Designing a nanobody against an Eggerthella transcriptional repressor

How can a binder grip a surface where acidic and basic side chains sit close together among small, uncharged ones? Covering a charge strips away its water, a cost that a suitable partner must repay. A largely helical site on a transcriptional repressor from an unclassified Eggerthella poses this problem for a nanobody.

Target sequence: MNKNAQIILDTINASTDHPTAEQVYLHLKERGTKVSMATVYNNLASLYAKGLIRKVAVPGFPDRYDNVTRHDHLVCQNCGRLVDVSLEDFTESIQRDSGAQIISYDLNVTYLCPECTEARVGKDALHN

Starting nanobody: QVQLQESGGGLVQAGGSLRLSCAASGNIPNIIESGWYRQAPGKEREFVAGIYSGGNTDYADSVKGRFTISRDNAKNTVYLQMNSLKPEDTAVYYCAVNRFGSRSSLESYTYWGQGTQVTVSS

Predicted complex (target, then binder):
């Protein structure tokens, strides 16, 4: 593994806040590393393909990257905030309902976060 | 406000050792990496050593094998053990702590110490 890929991997594994590719890029720049955004994306893609990191799609927002420790996410549909959540393991339920023997799954739950819920409640005075 | 305070610098003969300390005055959330940078007169500041919150360490090639970074979380303190010092290690050494902000801010923050002078005489 090249040095830039190792820095990116260590950055993601150290993060508790699911960085975007841009945040990873800014960290490398602050270390004095001369890299392009393209190089960062290529390294992220390679790490993802090797199973060393996870990628979390956030509709309408840049993808987030995460360590490989299994956990599920709540994703706010309004602001894109991503929150780790510990849910039960649904492997047996998915296998039963699908009829397939599954290898793994990722669960991202769309919700409205407390900040956005509070703003929406103020607007729902005009709404059923 | 979090402040970083370096200590342990000074004058030492080539081949000698020094241990730098960096103490944080408060809690810094979401730390990615704590580390050391240095700046010699007329040169740009350069990365020296870093320790990630997960424990992995990284070193500039020029110091690898001679310098060791470590951390004491109970004391909010990061250390740089510098052995086999050379005149080219002469610089002001800065402690730095990098963190990410929340997704909504797209910020990356670096906290910097005041710097401590290390001078290695031949």
């Amino acid at each position: 593994m090249n040095k830039n890929a190792q820095i990116i991997l260590d950055t993601i594994n150290a993060s508790t806040d699911h960085p975007t590719a841009e945040q990873v890029y800014l960290h490398l720049k602050e270390r004095g590393t001369k890299v392009s955004m393209a190089t960062v994306y290529n390294n992220l893609a390679s790490l993802y393909a090797k199973g060393l990191i996870r990628k979390v799609a956030v509709p309408g927002f840049p993808d987030r990257y995460d360590n490989v420790t299994r956990h599920d996410h709540l994703v706010c549909q309004n602001c894109g905030r991503l929150v780790d959540v510990s849910l039960e393991d649904f492997t047996e339920s998915i296998q039963r309902d699908s009829g397939a023997q599954i290898i793994s799954y990722d669960l991202n739950v769309t919700y409205l976060c407390p900040e956005c819920t509070e703003a929406r409640v103020g607007k729902d005075a005009l709404h059923n | 406000q979090v402040q970083l305070q370096e200590s342990g610098g000074g004058l030492v003969q080539a081949g000698g050792s020094l241990r730098l300390s960096c103490a944080a005055s408060g809690n810094i959330p979401n730390i990615i990496e704590s580390g050391w940078y240095r700046q010699a007169p007329g040169k740009e500041r350069e990365f020296v050593a870093g320790i990630y919150s997960g424990g992995n360490t990284d070193y500039a090639d020029s110091v690898k094998g001679r310098f060791t970074i470590s951390r004491d979380n109970a004391k909010n303190t990061v250390y740089l053990q510098m052995n086999s010092l050379k005149p080219e290690d002469t610089a002001v050494y800065y402690c730095a702590v990098n963190r990410f902000g929340s997704r909504s801010s797209l910020e990356s923050y670096t906290y910097w110490g005041q710097g401590t002078q290390v001078t290695v005489s031949s």

All structures and binding outcomes here are computed, and none comes from an assay. Numbering runs sequentially along each chain, not by an antibody scheme. Target residues are always identified as such, and the rest belong to the nanobody, whose binding loops are CDR1, CDR2 and CDR3. Each design is built on, and compared with, the best design so far.

1. Problem: In CDR2, G54 grazes target A14, and N56 hydrogen-bonds to target D10. If G54K and N56L were the only differences, would binding remain the same? Solution: No, it is predicted to fall sharply, and the starting design stays. No reliable binding arrangement emerges. Leucine cannot make the hydrogen bond, and lysine may crowd the loop.

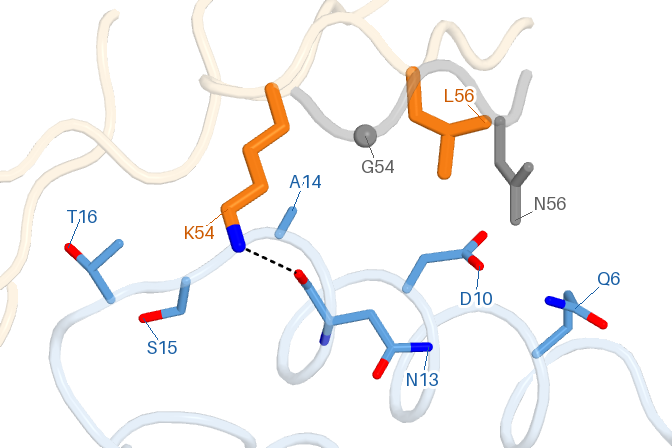
G54K and N56L near target D10 and A14, with old side chains gray, new ones orange and target residues blue. These views use one predicted model apiece and draw its polar contacts as dashes; the discussion ignores those that don't recur across predictions.

2. Problem: In CDR1, I32 rests against target T11, A14 and S15, while E33 hydrogen-bonds to target H27 and forms a salt bridge with target R31. What happens to binding with I32Y and E33Y? Solution: It is expected to drop steeply, so both are discarded. The complex cannot be modelled with confidence, perhaps because the rings add bulk and remove a charge pair.

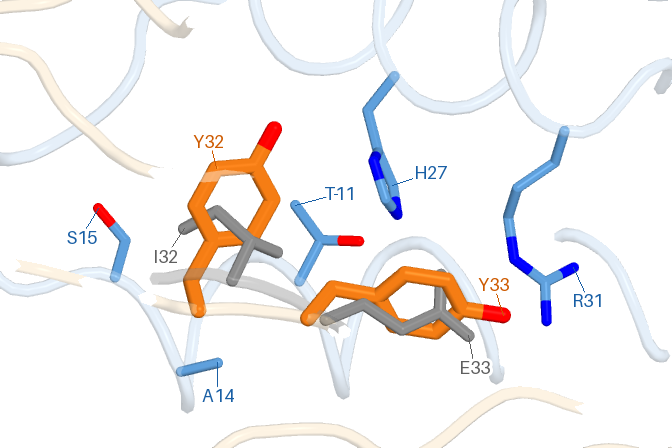
I32Y and E33Y, overlaid on the earlier pose, near target T11, H27 and R31.

3. Problem: I32 contacts target T11, A14 and S15, while R103 in CDR3 has no stable partner. What do I32V and R103D do to binding? Solution: They strengthen predicted binding and are carried forward. V32 retains only target T11, D103 lies against target D17, and the E107 backbone gains a hydrogen bond to target Q23. Neighboring acids should repel, so these contacts do not readily explain the gain.

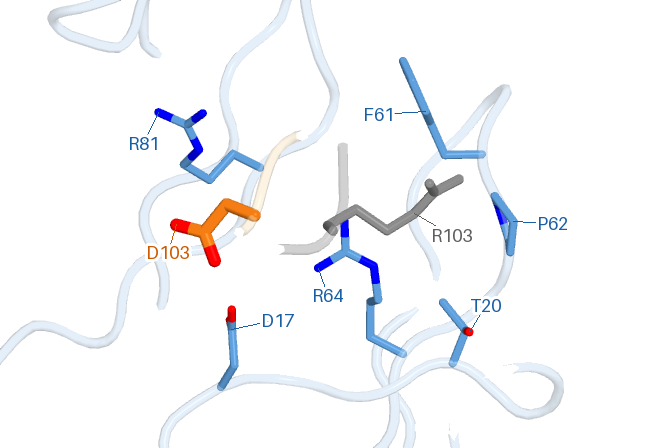
R103D near target D17, R64 and R81.

4. Problem: In CDR2, N56 hydrogen-bonds to target D10, and D58 forms salt bridges with target K3 and R31. How does a design with N56R and D58V compare? Solution: It is predicted to badly underperform the best design so far and is dropped. Its placement is uncertain, but valine cannot pair with either positive charge, a plausible cost.

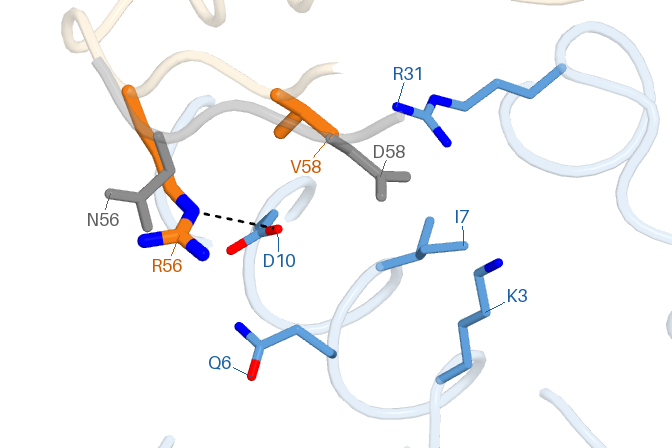
N56R and D58V near target K3, D10 and R31.

5. Problem: E33 engages target H27 and R31, D58 pairs with target K3 and R31, and L106 in CDR3 touches target T20. Gain, loss or no change from E33S, D58L and L106V? Solution: A large predicted loss, so none is kept. No dependable pose appears, possibly because target R31 loses both acidic partners at once.

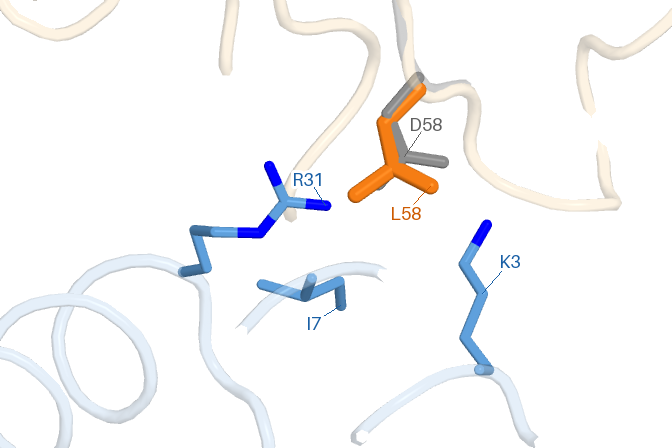
D58L, overlaid on the earlier pose, near target K3, I7 and R31.

6. Problem: E33 engages target H27 and R31. Y52 in CDR2 covers target D10, T11 and A14 and hydrogen-bonds to target R31. Should E33Y with Y52R count as a gain-of-binding design? Solution: No, it loses heavily in predicted binding and is set aside. Its contacts are unresolved. Removing an acid and adding a base near target R31 may turn attraction into repulsion.

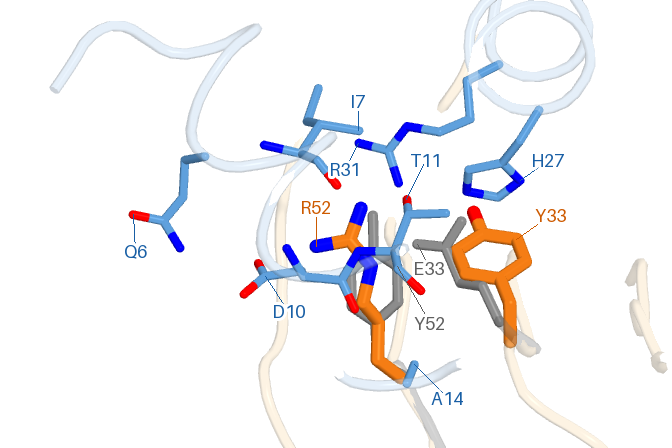
E33Y and Y52R, overlaid on the earlier pose, near target D10, H27 and R31.

7. Problem: N56 bonds to target D10, D58 pairs with target K3 and R31, and D103 adjoins target D17. With only N56R, D58N and D103R changed, would binding remain the same? Solution: No, computed binding decreases greatly, and the design is dropped. No convincing complex forms in the model. Asparagine resembles aspartate in shape but lacks its charge, which may matter at position 58, though either arginine could contribute.

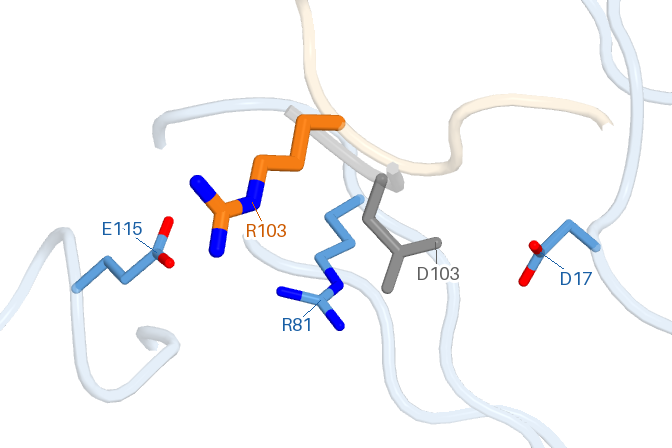
D103R near target D17, R81 and E115.

8. Problem: G54 brushes target A14, while F100 in CDR3 nestles among target T11, S15, P19, Q23 and H27. What happens to binding with G54A and F100N? Solution: It is predicted to go far down, so neither is retained. The nanobody has no clear placement. A small polar amide probably cannot replace the ring's broad packing.

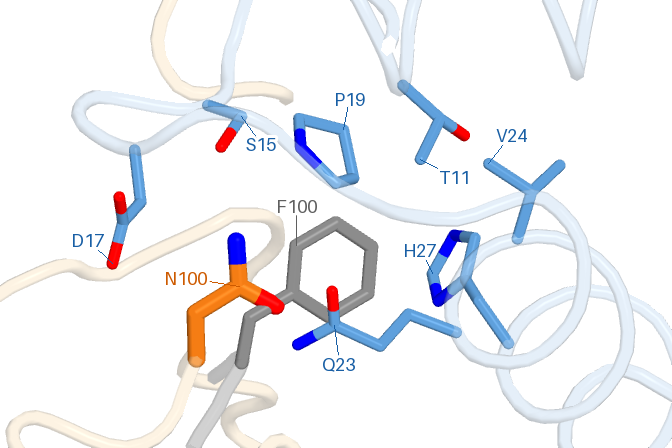
F100N, overlaid on the earlier pose, near target T11, P19, Q23 and H27.

9. Problem: I31 in CDR1 just reaches target A14, and the backbone of Y59 in CDR2 hydrogen-bonds to target K3. What do I31E and Y59A do to binding? Solution: They severely weaken predicted binding and are discarded. No trustworthy pose results. The old contacts do not explain this, since alanine could make the same backbone bond.

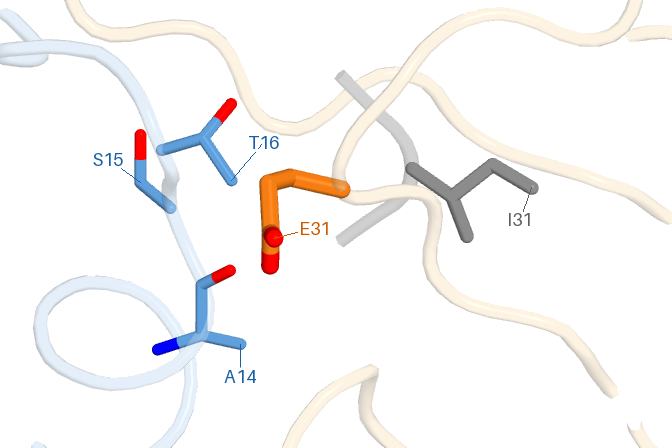
I31E, overlaid on the earlier pose, near target A14, S15 and T16.

10. Problem: Y52 covers target D10, T11 and A14 and hydrogen-bonds to target R31. N56 bonds to target D10, and N98 in CDR3 to target H27. How does a design with Y52F, N56H and N98S compare? Solution: It is predicted to outperform the best design so far and replaces it. F52 keeps the packing without the hydrogen bond, H56 both bonds to and leans on target D10, and S98 only skims target H27. V32 gains packing against target H27, and E33 against target R31. A closer fit may outweigh the lost bonds, but no single substitution can be credited.

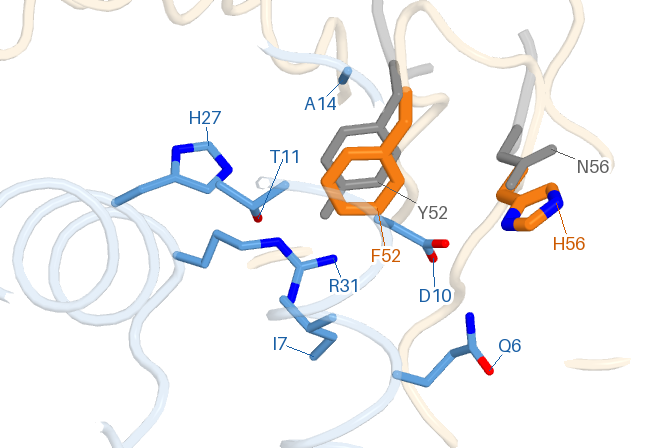
Y52F and N56H near target D10, T11 and A14.

11. Problem: E33 bonds to target H27 and R31, G54 grazes target A14, and H56 hydrogen-bonds to target D10. Gain, loss or no change from E33L, G54F and H56R? Solution: A large computed loss, so none is kept. L33 still touches both partners but loses the hydrogen bond and salt bridge. F54 meets target D10, N13 and A14, and R56 pairs with target D10, while D58 loses target K3 and F52 loses target T11. The added contacts apparently cannot repay those lost.

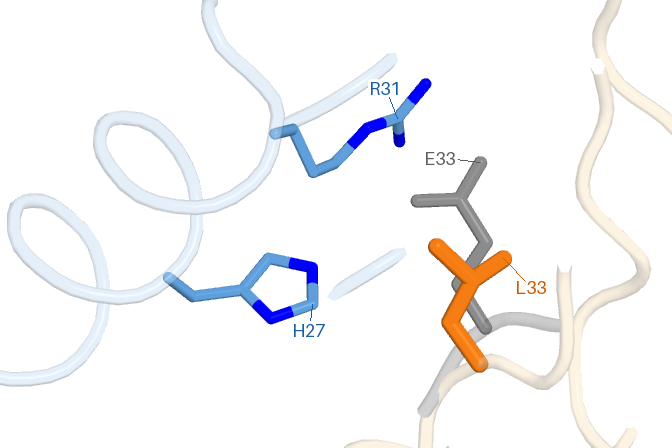
E33L near target H27 and R31.

12. Problem: D58 pairs with target K3 and R31, and S98 skims target H27. D103, still beside target D17, now hydrogen-bonds to target H18 and forms a salt bridge with target R64. Should D58V, S98R and D103R together count as a gain? Solution: No, predicted binding falls sharply, and the design is dropped. Its pose is undetermined. Losing acids while adding arginines probably suits these basic target residues poorly.

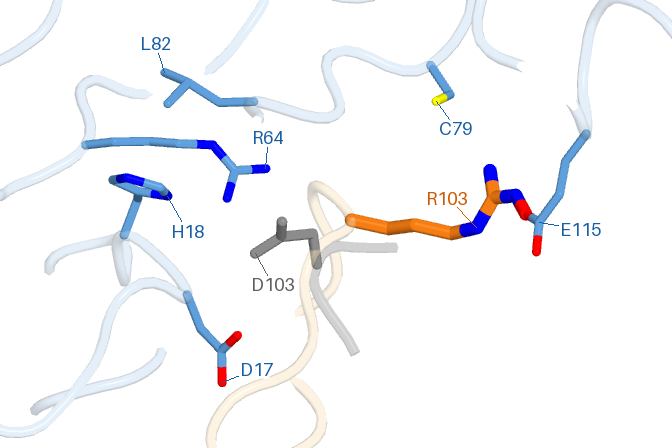
D103R near target D17, H18 and R64.

13. Problem: S53 in CDR2 hydrogen-bonds to the backbone of target A14, while Y109 in CDR3 makes no lasting target contact. If S53G and Y109A were the only differences, would binding remain the same? Solution: No, it is predicted to increase, and both are carried forward. G53 scarcely reaches target A14, and A109 has no steady partner. S108 gains a hydrogen bond to target E30, and F100 trades target S15 and H27 for target D17. The smaller residues may help indirectly, by letting the loops resettle.

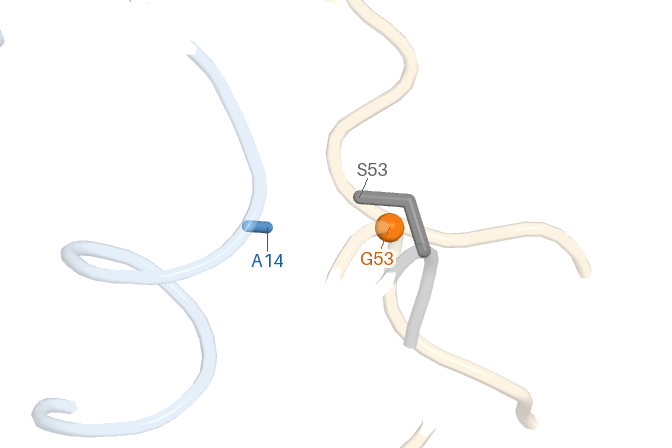
S53G beside target A14.

14. Problem: F100 sits against target T11, D17, P19 and Q23, and D103 now forms salt bridges with target R64 and R81. What happens to binding with F100M and D103Y? Solution: It is expected to go down, so neither is kept. M100 packs similarly, exchanging target D17 for target H27. Y103 lies against target T20, F61, P62 and R64, and S108 loses its bond to target E30. The missing salt bridges are a likely cost, though methionine may contribute.

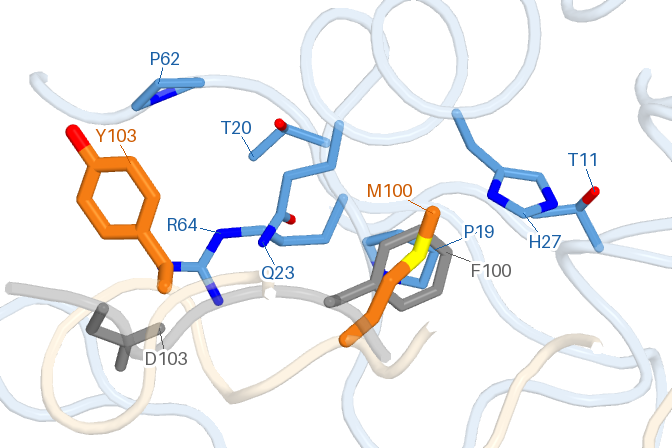
F100M and D103Y near target P19, Q23, P62 and R64.

15. Problem: F52 rests on target D10 and T11, G53 brushes target A14, and S108 in CDR3 hydrogen-bonds to target E30. What do F52E, G53R and S108Y do to binding? Solution: They greatly weaken modelled binding and are discarded. No credible arrangement is found. One possible cause is repulsion between E52 and target D10.

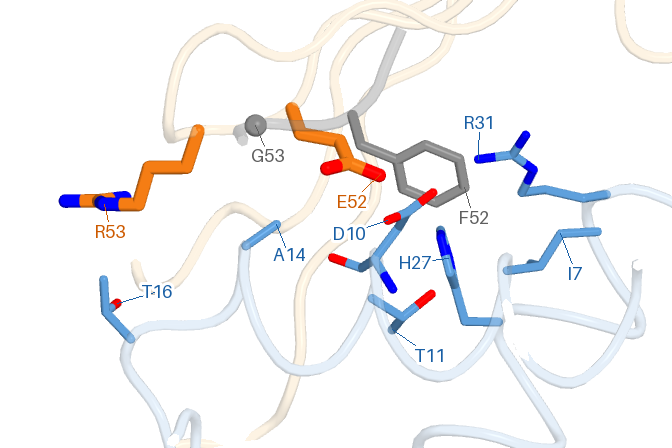
F52E and G53R near target D10, T11 and A14.

16. Problem: H56 hydrogen-bonds to target D10, and D103 pairs with target R64 and R81. How does a design with H56R and D103R compare? Solution: It is predicted to underperform the best design so far, which stays. R56 forms a salt bridge with target D10, and R103 with target E115. These new pairs seem not to make up for the contacts they replace.

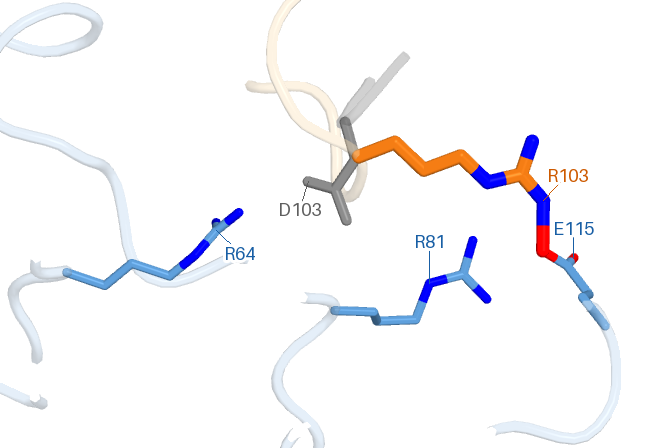
D103R near target R64, R81 and E115.

The best design overall is design 13, which carries I32V, Y52F, S53G, N56H, N98S, R103D and Y109A. Its interface is confidently modelled, and it is predicted to bind far better than the starting nanobody.

Final sequence: QVQLQESGGGLVQAGGSLRLSCAASGNIPNIVESGWYRQAPGKEREFVAGIFGGGHTDYADSVKGRFTISRDNAKNTVYLQMNSLKPEDTAVYYCAVSRFGSDSSLESATYWGQGTQVTVSS

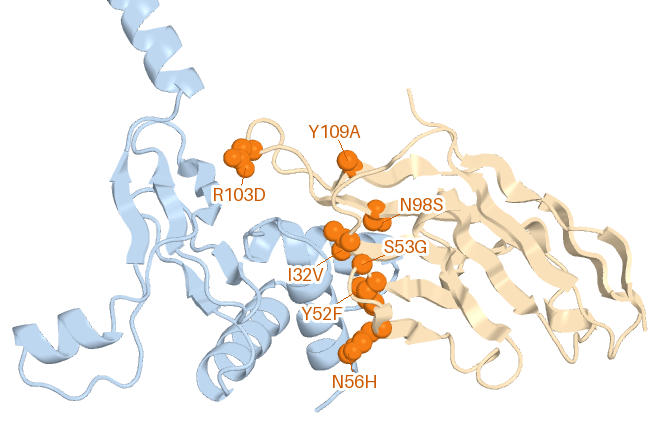
The final complex, with the target pale blue, the nanobody pale orange and side chains that differ from the start as orange spheres.

What does this target want? No substitution is tested alone, so each preference is an inference. The predictions favor acids facing its basic residues: E33 at target R31 and H27, D58 between target K3 and R31, and D103 at target R64 and R81. They favor nonpolar packing around target T11 from compact V32 and aromatic F52 and F100, with framework Y37 and F47 against target R31. Polar residues complete the interface, with H56 bonding to target D10, N30 to target T16, and S108 and T110 to target E30. Small residues suffice at 53, 98 and 109.

The predictions disfavor removing the acids at 33, 58 or 103, losing the rings at 52 or 100, replacing G54, or putting arginine at 56, even where it gains a salt bridge.